The starting design was a 126-residue nanobody modelled against a bacterial toxin, or possibly one domain of it. It sat on a mostly helical surface and used all three CDR loops. Nothing here was measured: the structures are predictions, and every outcome was inferred from them.

Target sequence: MMAYTLVISPVARDDLKQIYQYGALNWGISRATSYLEHIKEQLWHLTEHPEMGVMRDELLPAMRSLSVDSHVVFYRLQELQVQIVRVLHARQDPQLHIK

Starting nanobody: EVQLLESGGGLVQPGGSLRLSCAASGFTFSIYAMSWVRQAPGKGPEWVSGINRKGSRTHYADSVQGRFTISRDNSKNTLYLQMNSLRAEDTAVYYCARIDVLMFPFGGSLEDIDSRGQGTLVTVSS

Structure prediction before any mutation:
Amino acid sequence: MMAYTLVISPVARDDLKQIYQYGALNWGISRATSYLEHIKEQLWHLTEHPEMGVMRDELLPAMRSLSVDSHVVFYRLQELQVQIVRVLHARQDPQLHIK
Amino acid sequence: EVQLLESGGGLVQPGGSLRLSCAASGFTFSIYAMSWVRQAPGKGPEWVSGINRKGSRTHYADSVQGRFTISRDNSKNTLYLQMNSLRAEDTAVYYCARIDVLMFPFGGSLEDIDSRGQGTLVTVSS
């Protein structure tokens, strides 16, 4: 079985950091930790089911998205990699933040 | 305060087996990913294995893949490492470690570790 690897862009890492920091301040460390770990679990899930996200070619070629609670993971499949591009709040406009 | 206490190390012959345990306290064990790291005498530390918070996803260094099994029991706040088919090169101090929630992905770096115990010595020698 061909296995995809997971690659997280520097910008997406910063997105995850900001999500954690917001949650820690507003919900407490335990809940923020659980929330971020849940997102990370879904990112791993993509390596087993890389095409499970919705196609978003209108944003960029080969872009896909996956909703996780209040956030949306934007990724693309390239070179047997799930490349995480951004993790944005569901109310953010992806056109303004992806590029 | 995070506390991690490793046990189960000892002297074993090549081809033998050992099971390491790590008792965790001072934090909510069930919401953190965990790992095992080892340090052989005179060598730098080496990441061995990682496991997600639920225990449903595991990762291994190539050097131990197929021989070692990481597991956890969240009801007992305990992390385990089953080591089979042990070799002389597995001789090391083994450390239980908590993975920093912000370190992603992915299990293979000592920089992913935000806390670790004092270790348990495994010696594989005939």
């Amino acid at each position: 079985m061909m296995a995809y690897t997971l690659v997280i862009s520097p910008v997406a890492r910063d997105d995850l950091k900001q999500i954690y920091q917001y949650g820690a301040l507003n919900w407490g460390i335990s809940r923020a930790t659980s929330y971020l770990e849940h997102i990370k679990e879904q990112l791993w899930h993509l390596t087993e089911h890389p095409e499970m996200g919705v196609m978003r070619d209108e944003l960029l070629p080969a872009m896909r998205s996956l909703s996780v609670d209040s956030h949306v993971v934007f990724y693309r499949l390239q070179e047997l990699q799930v490349q995480i591009v951004r993790v944005l709040h569901a109310r953010q406009d992806p056109q303004l933040h992806i590029k | 305060e995070v506390q991690l206490l490793e046990s189960g190390g000892g002297l074993v012959q090549p081809g033998g087996s050992l099971r390491l345990s790590c008792a965790a306290s001072g934090f909510t064990f069930s919401i953190y990913a965990m790992s095992w790291v080892r340090q052989a005498p005179g060598k730098g530390p080496e990441w061995v294995s990682g496991i997600n918070r639920k225990g449903s996803r595991t990762h291994y260094a190539d050097s131990v893949q197929g021989r070692f099994t990481i597991s956890r029991d969240n009801s007992k706040n305990t992390l385990y490492l089953q080591m089979n088919s042990l070799r002389a090169e597995d001789t090391a101090v083994y450390y239980c470690a908590r993975i920093d929630v912000l370190m992603f992905p992915f299990g293979g770096s000592l920089e992913d570790i935000d806390s670790r115990g004092q270790g348990t010595l495994v010696t594989v020698s005939s």

Numbering runs sequentially along each chain, without an antibody scheme. CDR1 rested on target S30 and T33, while CDR2 met target S34, E37, E41, W44 and E48. CDR3 spread from target I8 to Y20 and W44, and its backbone hydrogen-bonded to target R13 and K40. Every substitution was made in the nanobody, on the best design so far, called the reference.

## Round 1: M103D

M103 in CDR3 made a backbone hydrogen bond to target K40. With aspartate there, the design ranked far lower than the reference. It had no reliable pose, and a backbone contact does not explain the drop, though burying a negative charge near the interface may have been costly.

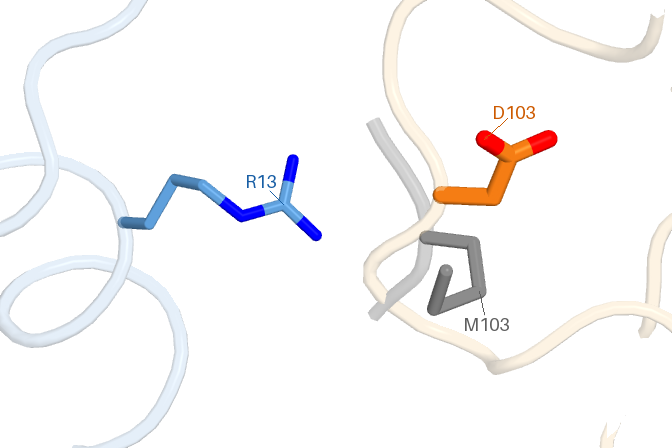
M103D beside target R13, with the old side chain in gray, the new one in orange and target residues in blue. Here and below, any dashes link polar atoms that lie close in one sampled model; the text counts only contacts that most of the models share.

## Round 2: I31H

Histidine replaced I31, a CDR1 residue lying against target S30 and T33. The variant scored below the reference and could not be placed with confidence. A polar ring probably covers these small helix residues less well than an aliphatic side chain.

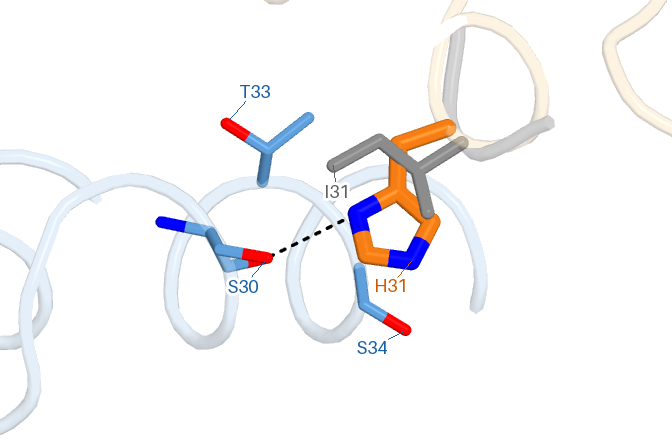
I31H with target S30, T33 and S34.

## Round 3: R57K

R57 in CDR2 leaned on target W44 and formed a salt bridge with target E48. Changing it to lysine was predicted to destabilize the complex severely, and the pose became uncertain. Since the charge was kept, arginine's reach or its flat guanidinium group, a good partner for tryptophan, likely mattered.

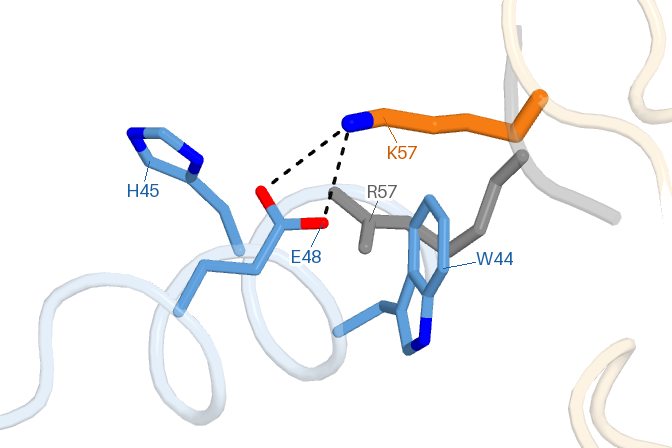
R57K with target W44, H45 and E48.

## Round 4: Y32T and L102T

Threonine replaced both Y32 in CDR1, which touched target T33, and L102 in CDR3, which sat against target K17 and Y20. The pair was computed to be highly unfavorable, leaving no dependable pose. Both positions lost nonpolar surface, and either could have been responsible.

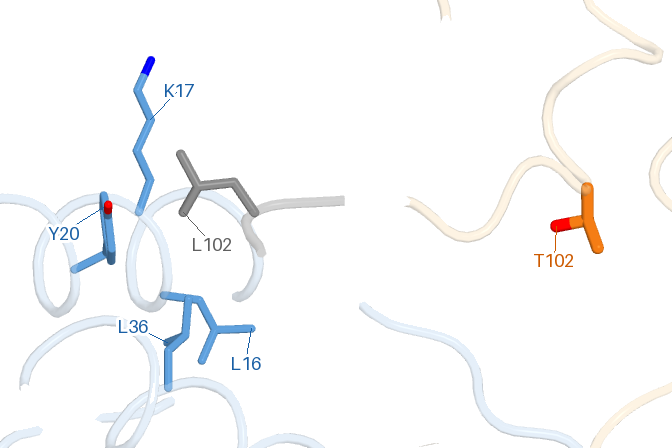
L102T, laid onto the reference pose, with target L16, K17, Y20 and L36.

## Round 5: R53W and F104L

R53 in CDR2 hydrogen-bonded to the backbone of target S34, lay along E37 and paired with E41. F104 in CDR3 contacted target I8 and K40, with a backbone hydrogen bond to R13. Together, R53W and F104L ranked lower, with no trustworthy placement. The lost charge, the lost phenyl ring or both might account for it.

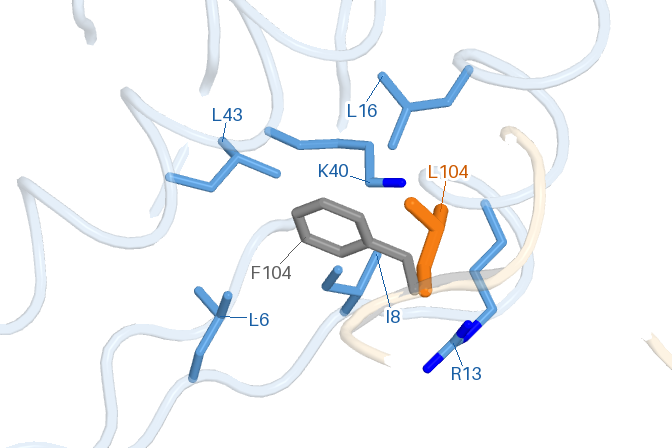
F104L among target L6, I8, R13, L16, K40 and L43.

## Round 6: I31D and H59Y

I31 covered target S30 and T33, while H59 in CDR2 touched target W44. With aspartate and tyrosine in their places, the design scored far below the reference, and its contacts were unclear. A dislike of polarity at position 31 would agree with round 2, but H59Y may have contributed.

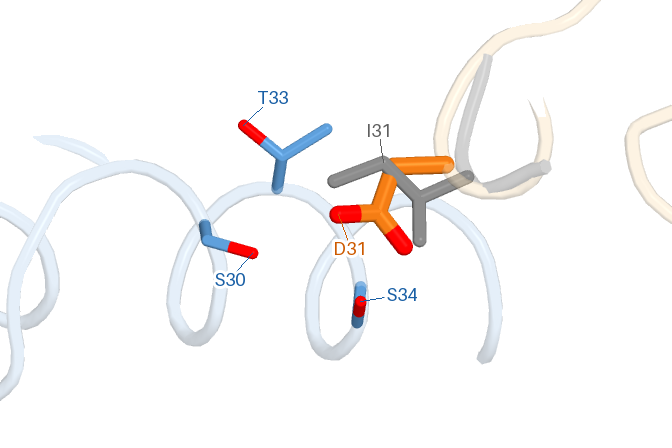
I31D, laid onto the reference pose, with target S30, T33 and S34.

## Round 7: V101I and P105L

V101 in CDR3 nestled among target Y20, T33, L36 and E37, its backbone bonded to K40, whereas P105 only grazed target R13 and W44. The double substitution ranked far lower and gave no convincing pose. Added bulk or the loss of proline's rigidity could have disturbed the loop.

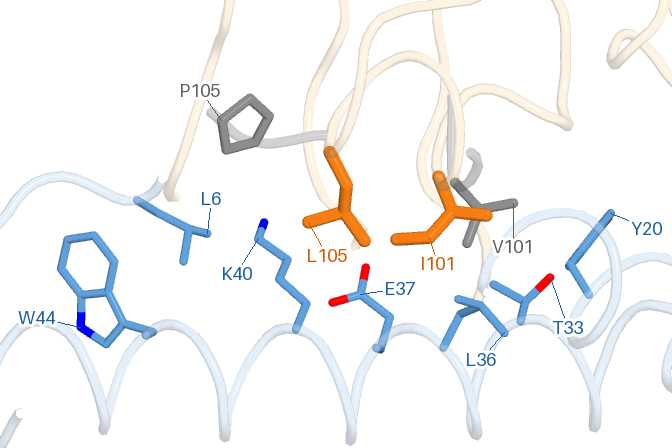
V101I and P105L with target L6, Y20, T33, L36, K40 and W44.

## Round 8: F104L

Here F104L was made alone, removing the ring that met target I8 and K40. It was computed to be unfavorable, and no reliable structure emerged. Leucine is still hydrophobic, so shape was the likelier issue. This substitution could have explained round 5 by itself, leaving the effect of R53W unresolved.

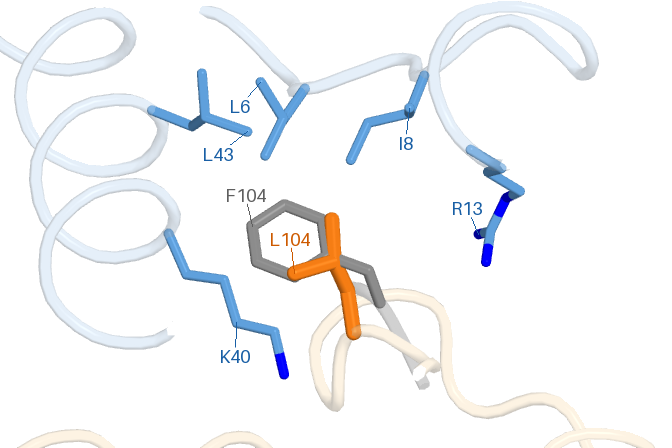
F104L with target L6, I8, R13, K40 and L43.

## Round 9: V101F and F104D

Phenylalanine replaced V101, beside target Y20 and T33, and aspartate replaced F104, beside target I8 and K40. The combination was predicted to destabilize the complex greatly, with no settled pose. Crowding at 101 and a charge in the greasy site at 104 are both plausible causes.

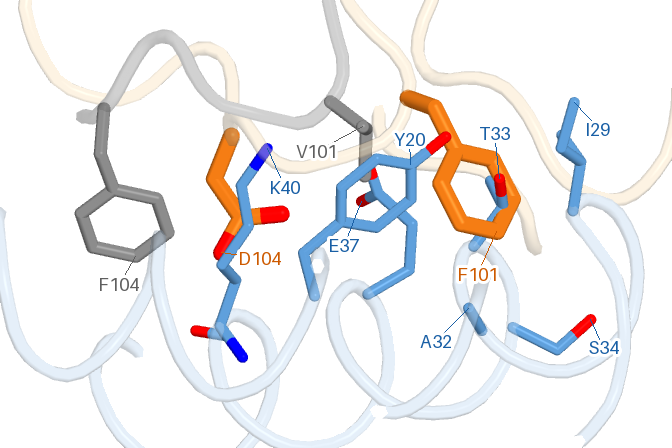
V101F and F104D, laid onto the reference pose, with target Y20, I29, T33, E37 and K40.

## Round 10: L102V

L102, lying against target K17 and Y20, was shortened to valine. The design scored far below the reference and could not be positioned reliably. Leucine's length may be needed to reach the tyrosine ring and the lysine's aliphatic stem, or branching near the backbone may distort the loop.

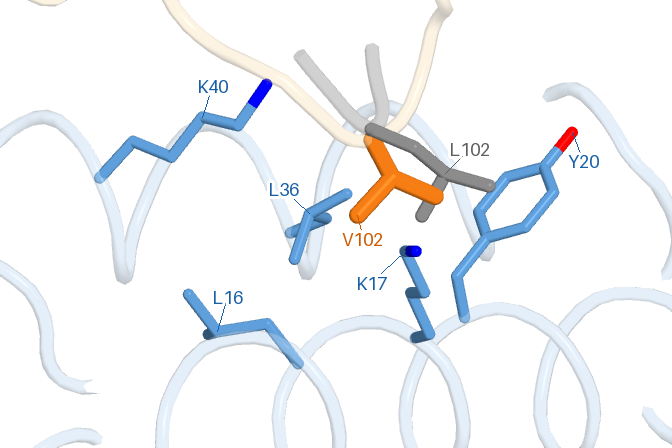
L102V with target L16, K17, Y20, L36 and K40.

## Round 11: F104W

Tryptophan enlarged the ring at F104, which touched target I8 and K40. The ranking was essentially unchanged, so the reference stayed. W104 kept those contacts and added target L6, L43 and W44, but lost the backbone hydrogen bond to R13. The gain and the loss may have cancelled.

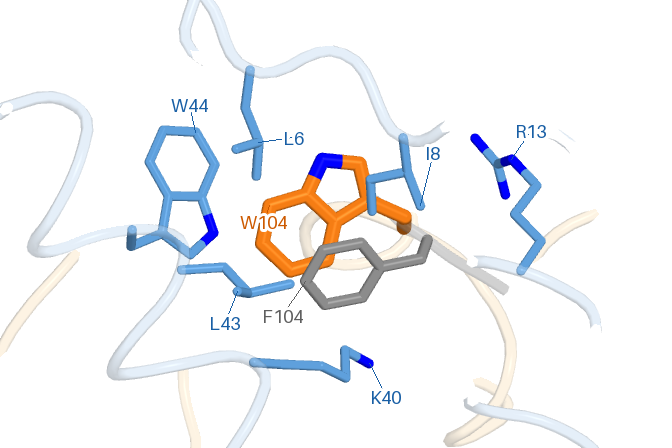
F104W with target L6, I8, R13, K40, L43 and W44.

## Round 12: Y32F and L102P

Y32, on target T33, lost its hydroxyl, and L102, on target K17 and Y20, became proline. This variant ranked far lower, and its placement was doubtful. Given round 10, losing leucine is the natural suspect, although Y32F was not tested separately.

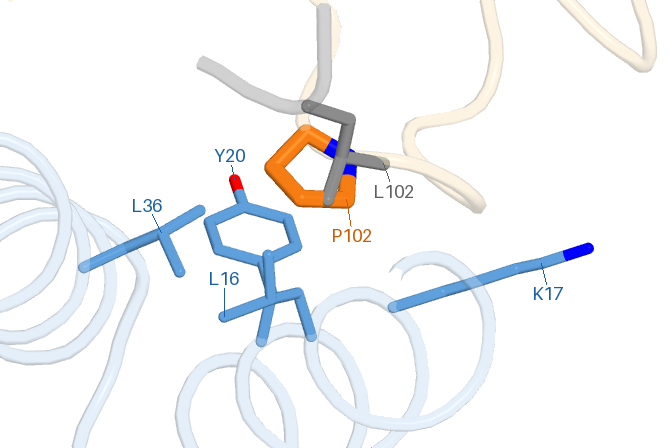
L102P with target L16, K17, Y20 and L36.

## Round 13: F104I

Isoleucine took the place of F104 against target I8 and K40. It scored about level with the reference and was not carried forward. I104 retained those contacts and the backbone bond to target R13, and also reached L16. An aromatic ring therefore seemed optional, though the contacts do not explain why leucine fared worse.

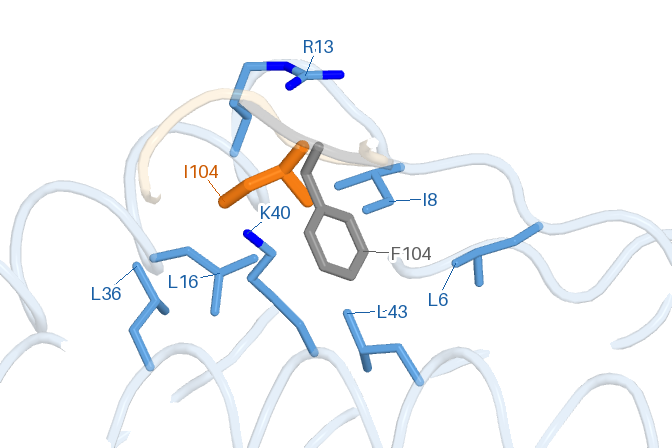
F104I with target L6, I8, R13, L16, L36, K40 and L43.

## Round 14: M103A and F106P

M103 engaged target K40 through its backbone, and F106 in CDR3 rested on target W44. Alanine and proline together were predicted to stabilize the complex, and this design became the reference. A103 kept the K40 bond and P106 still met W44, although R53's bond to the target S34 backbone and F104's backbone bond to target R13 disappeared. The contacts offer no clear reason for the gain; perhaps a trimmer, stiffer loop fitted more easily.

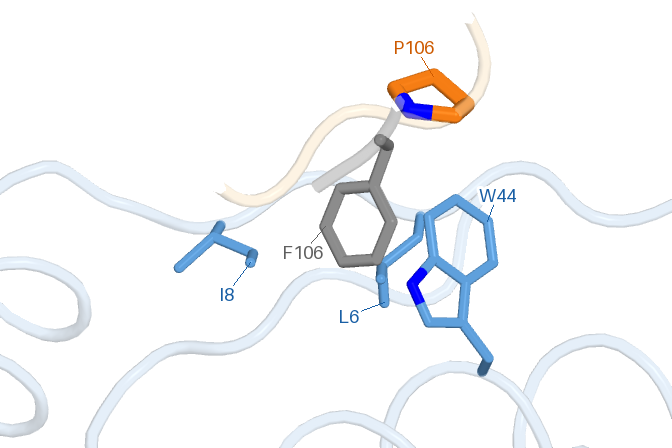
F106P with target L6, I8 and W44.

## Round 15: R53H and L102H

Histidine replaced R53, which now hydrogen-bonded to target S34 while still meeting E37 and E41, and L102, which lay on target K17 and Y20. The result was computed to be strongly unfavorable, with no credible pose. Mostly neutral histidine would likely be a poor stand-in for either a salt-bridging arginine or a nonpolar leucine.

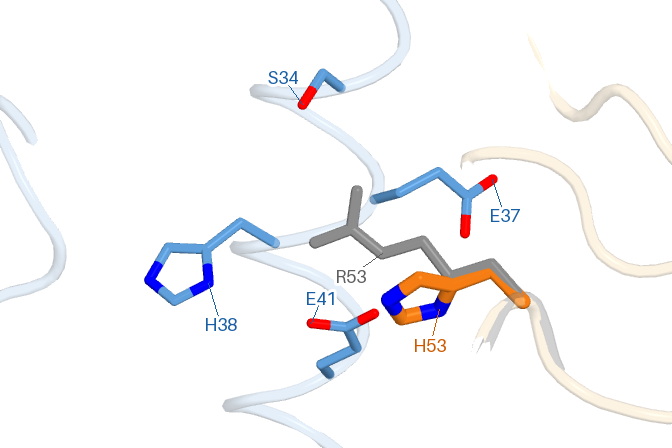
R53H, laid onto the reference pose, with target S34, E37, H38 and E41.

## Round 16: D100S

D100 in CDR3 made only glancing contact with target K40. The serine variant ranked higher and became the reference. S100 merely brushed target E37 and K40, so direct contacts explain little. Removing a negative charge near E37 may have eased repulsion or lowered the cost of shedding water.

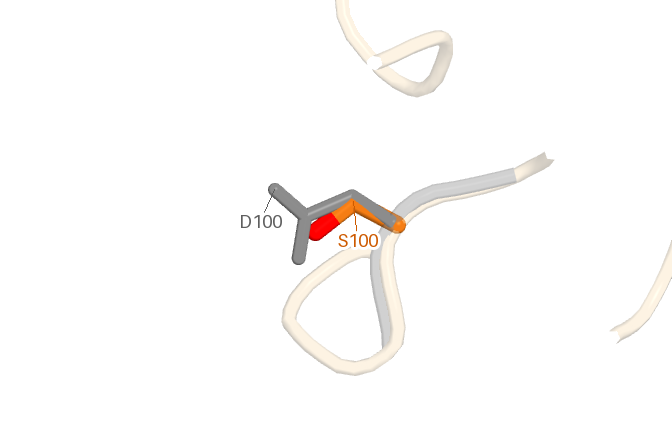
D100S, with no target residue close enough to be drawn.

## Round 17: Y32W and V101P

Y32 touched target T33, and V101 sat among target Y20, T33, L36 and E37. With tryptophan and proline, the design scored above the reference, and both were kept. W32 reached target I29 as well as T33. P101 held Y20, T33 and the backbone bond to K40 but gave up L36 and E37, while nanobody F104 regained contact with target I8. Wider coverage by tryptophan or a better preorganized loop could explain the gain, but the two were not separated.

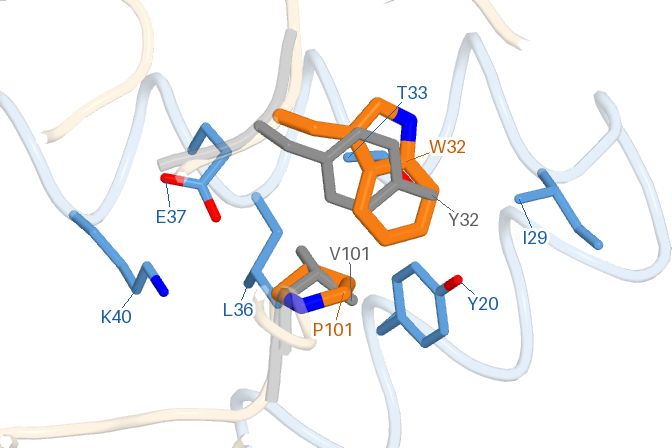
V101P and Y32W with target Y20, I29, T33, L36, E37 and K40.

## The best design and what the predictions favor

The round 17 design was the best of the series. It carried Y32W, D100S, V101P, M103A and F106P, ranked far higher than the start, and had a confidently predicted interface.

Final nanobody: EVQLLESGGGLVQPGGSLRLSCAASGFTFSIWAMSWVRQAPGKGPEWVSGINRKGSRTHYADSVQGRFTISRDNSKNTLYLQMNSLRAEDTAVYYCARISPLAFPPGGSLEDIDSRGQGTLVTVSS

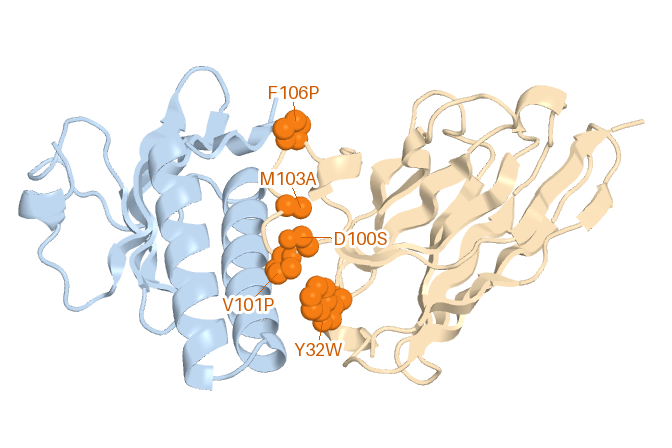
The whole final complex, with the target in pale blue, the nanobody in pale orange and side chains that differ from the start as orange spheres.

CDR3 carried much of the modelled interface. The backbones of P101 and A103 held target K40, while P105 bonded through its backbone to target R13 and lay against L6, I8 and W44. The predictions favored leucine at 102, against target K17 and Y20, and a suitably shaped hydrophobe at 104, where phenylalanine, tryptophan and isoleucine were comparable. They preferred serine to aspartate at 100. Support for A103 with P106, and for W32 with P101, came only as pairs.

Outside CDR3, the predictions favored nonpolar cover for target I29, S30 and T33, supplied by I31 and W32. Basic CDR2 residues suited the other flank: R53 and K54 paired with target E41, and R57 lay on target W44, though its salt bridge to E48 was absent from the final model.

The single substitutions computed to be unfavorable, and so best avoided, were histidine at 31, lysine at 57, valine at 102, aspartate at 103 and leucine at 104. Several look conservative, which suggests that this surface wants the right side-chain length and shape as well as matching charge or hydrophobicity.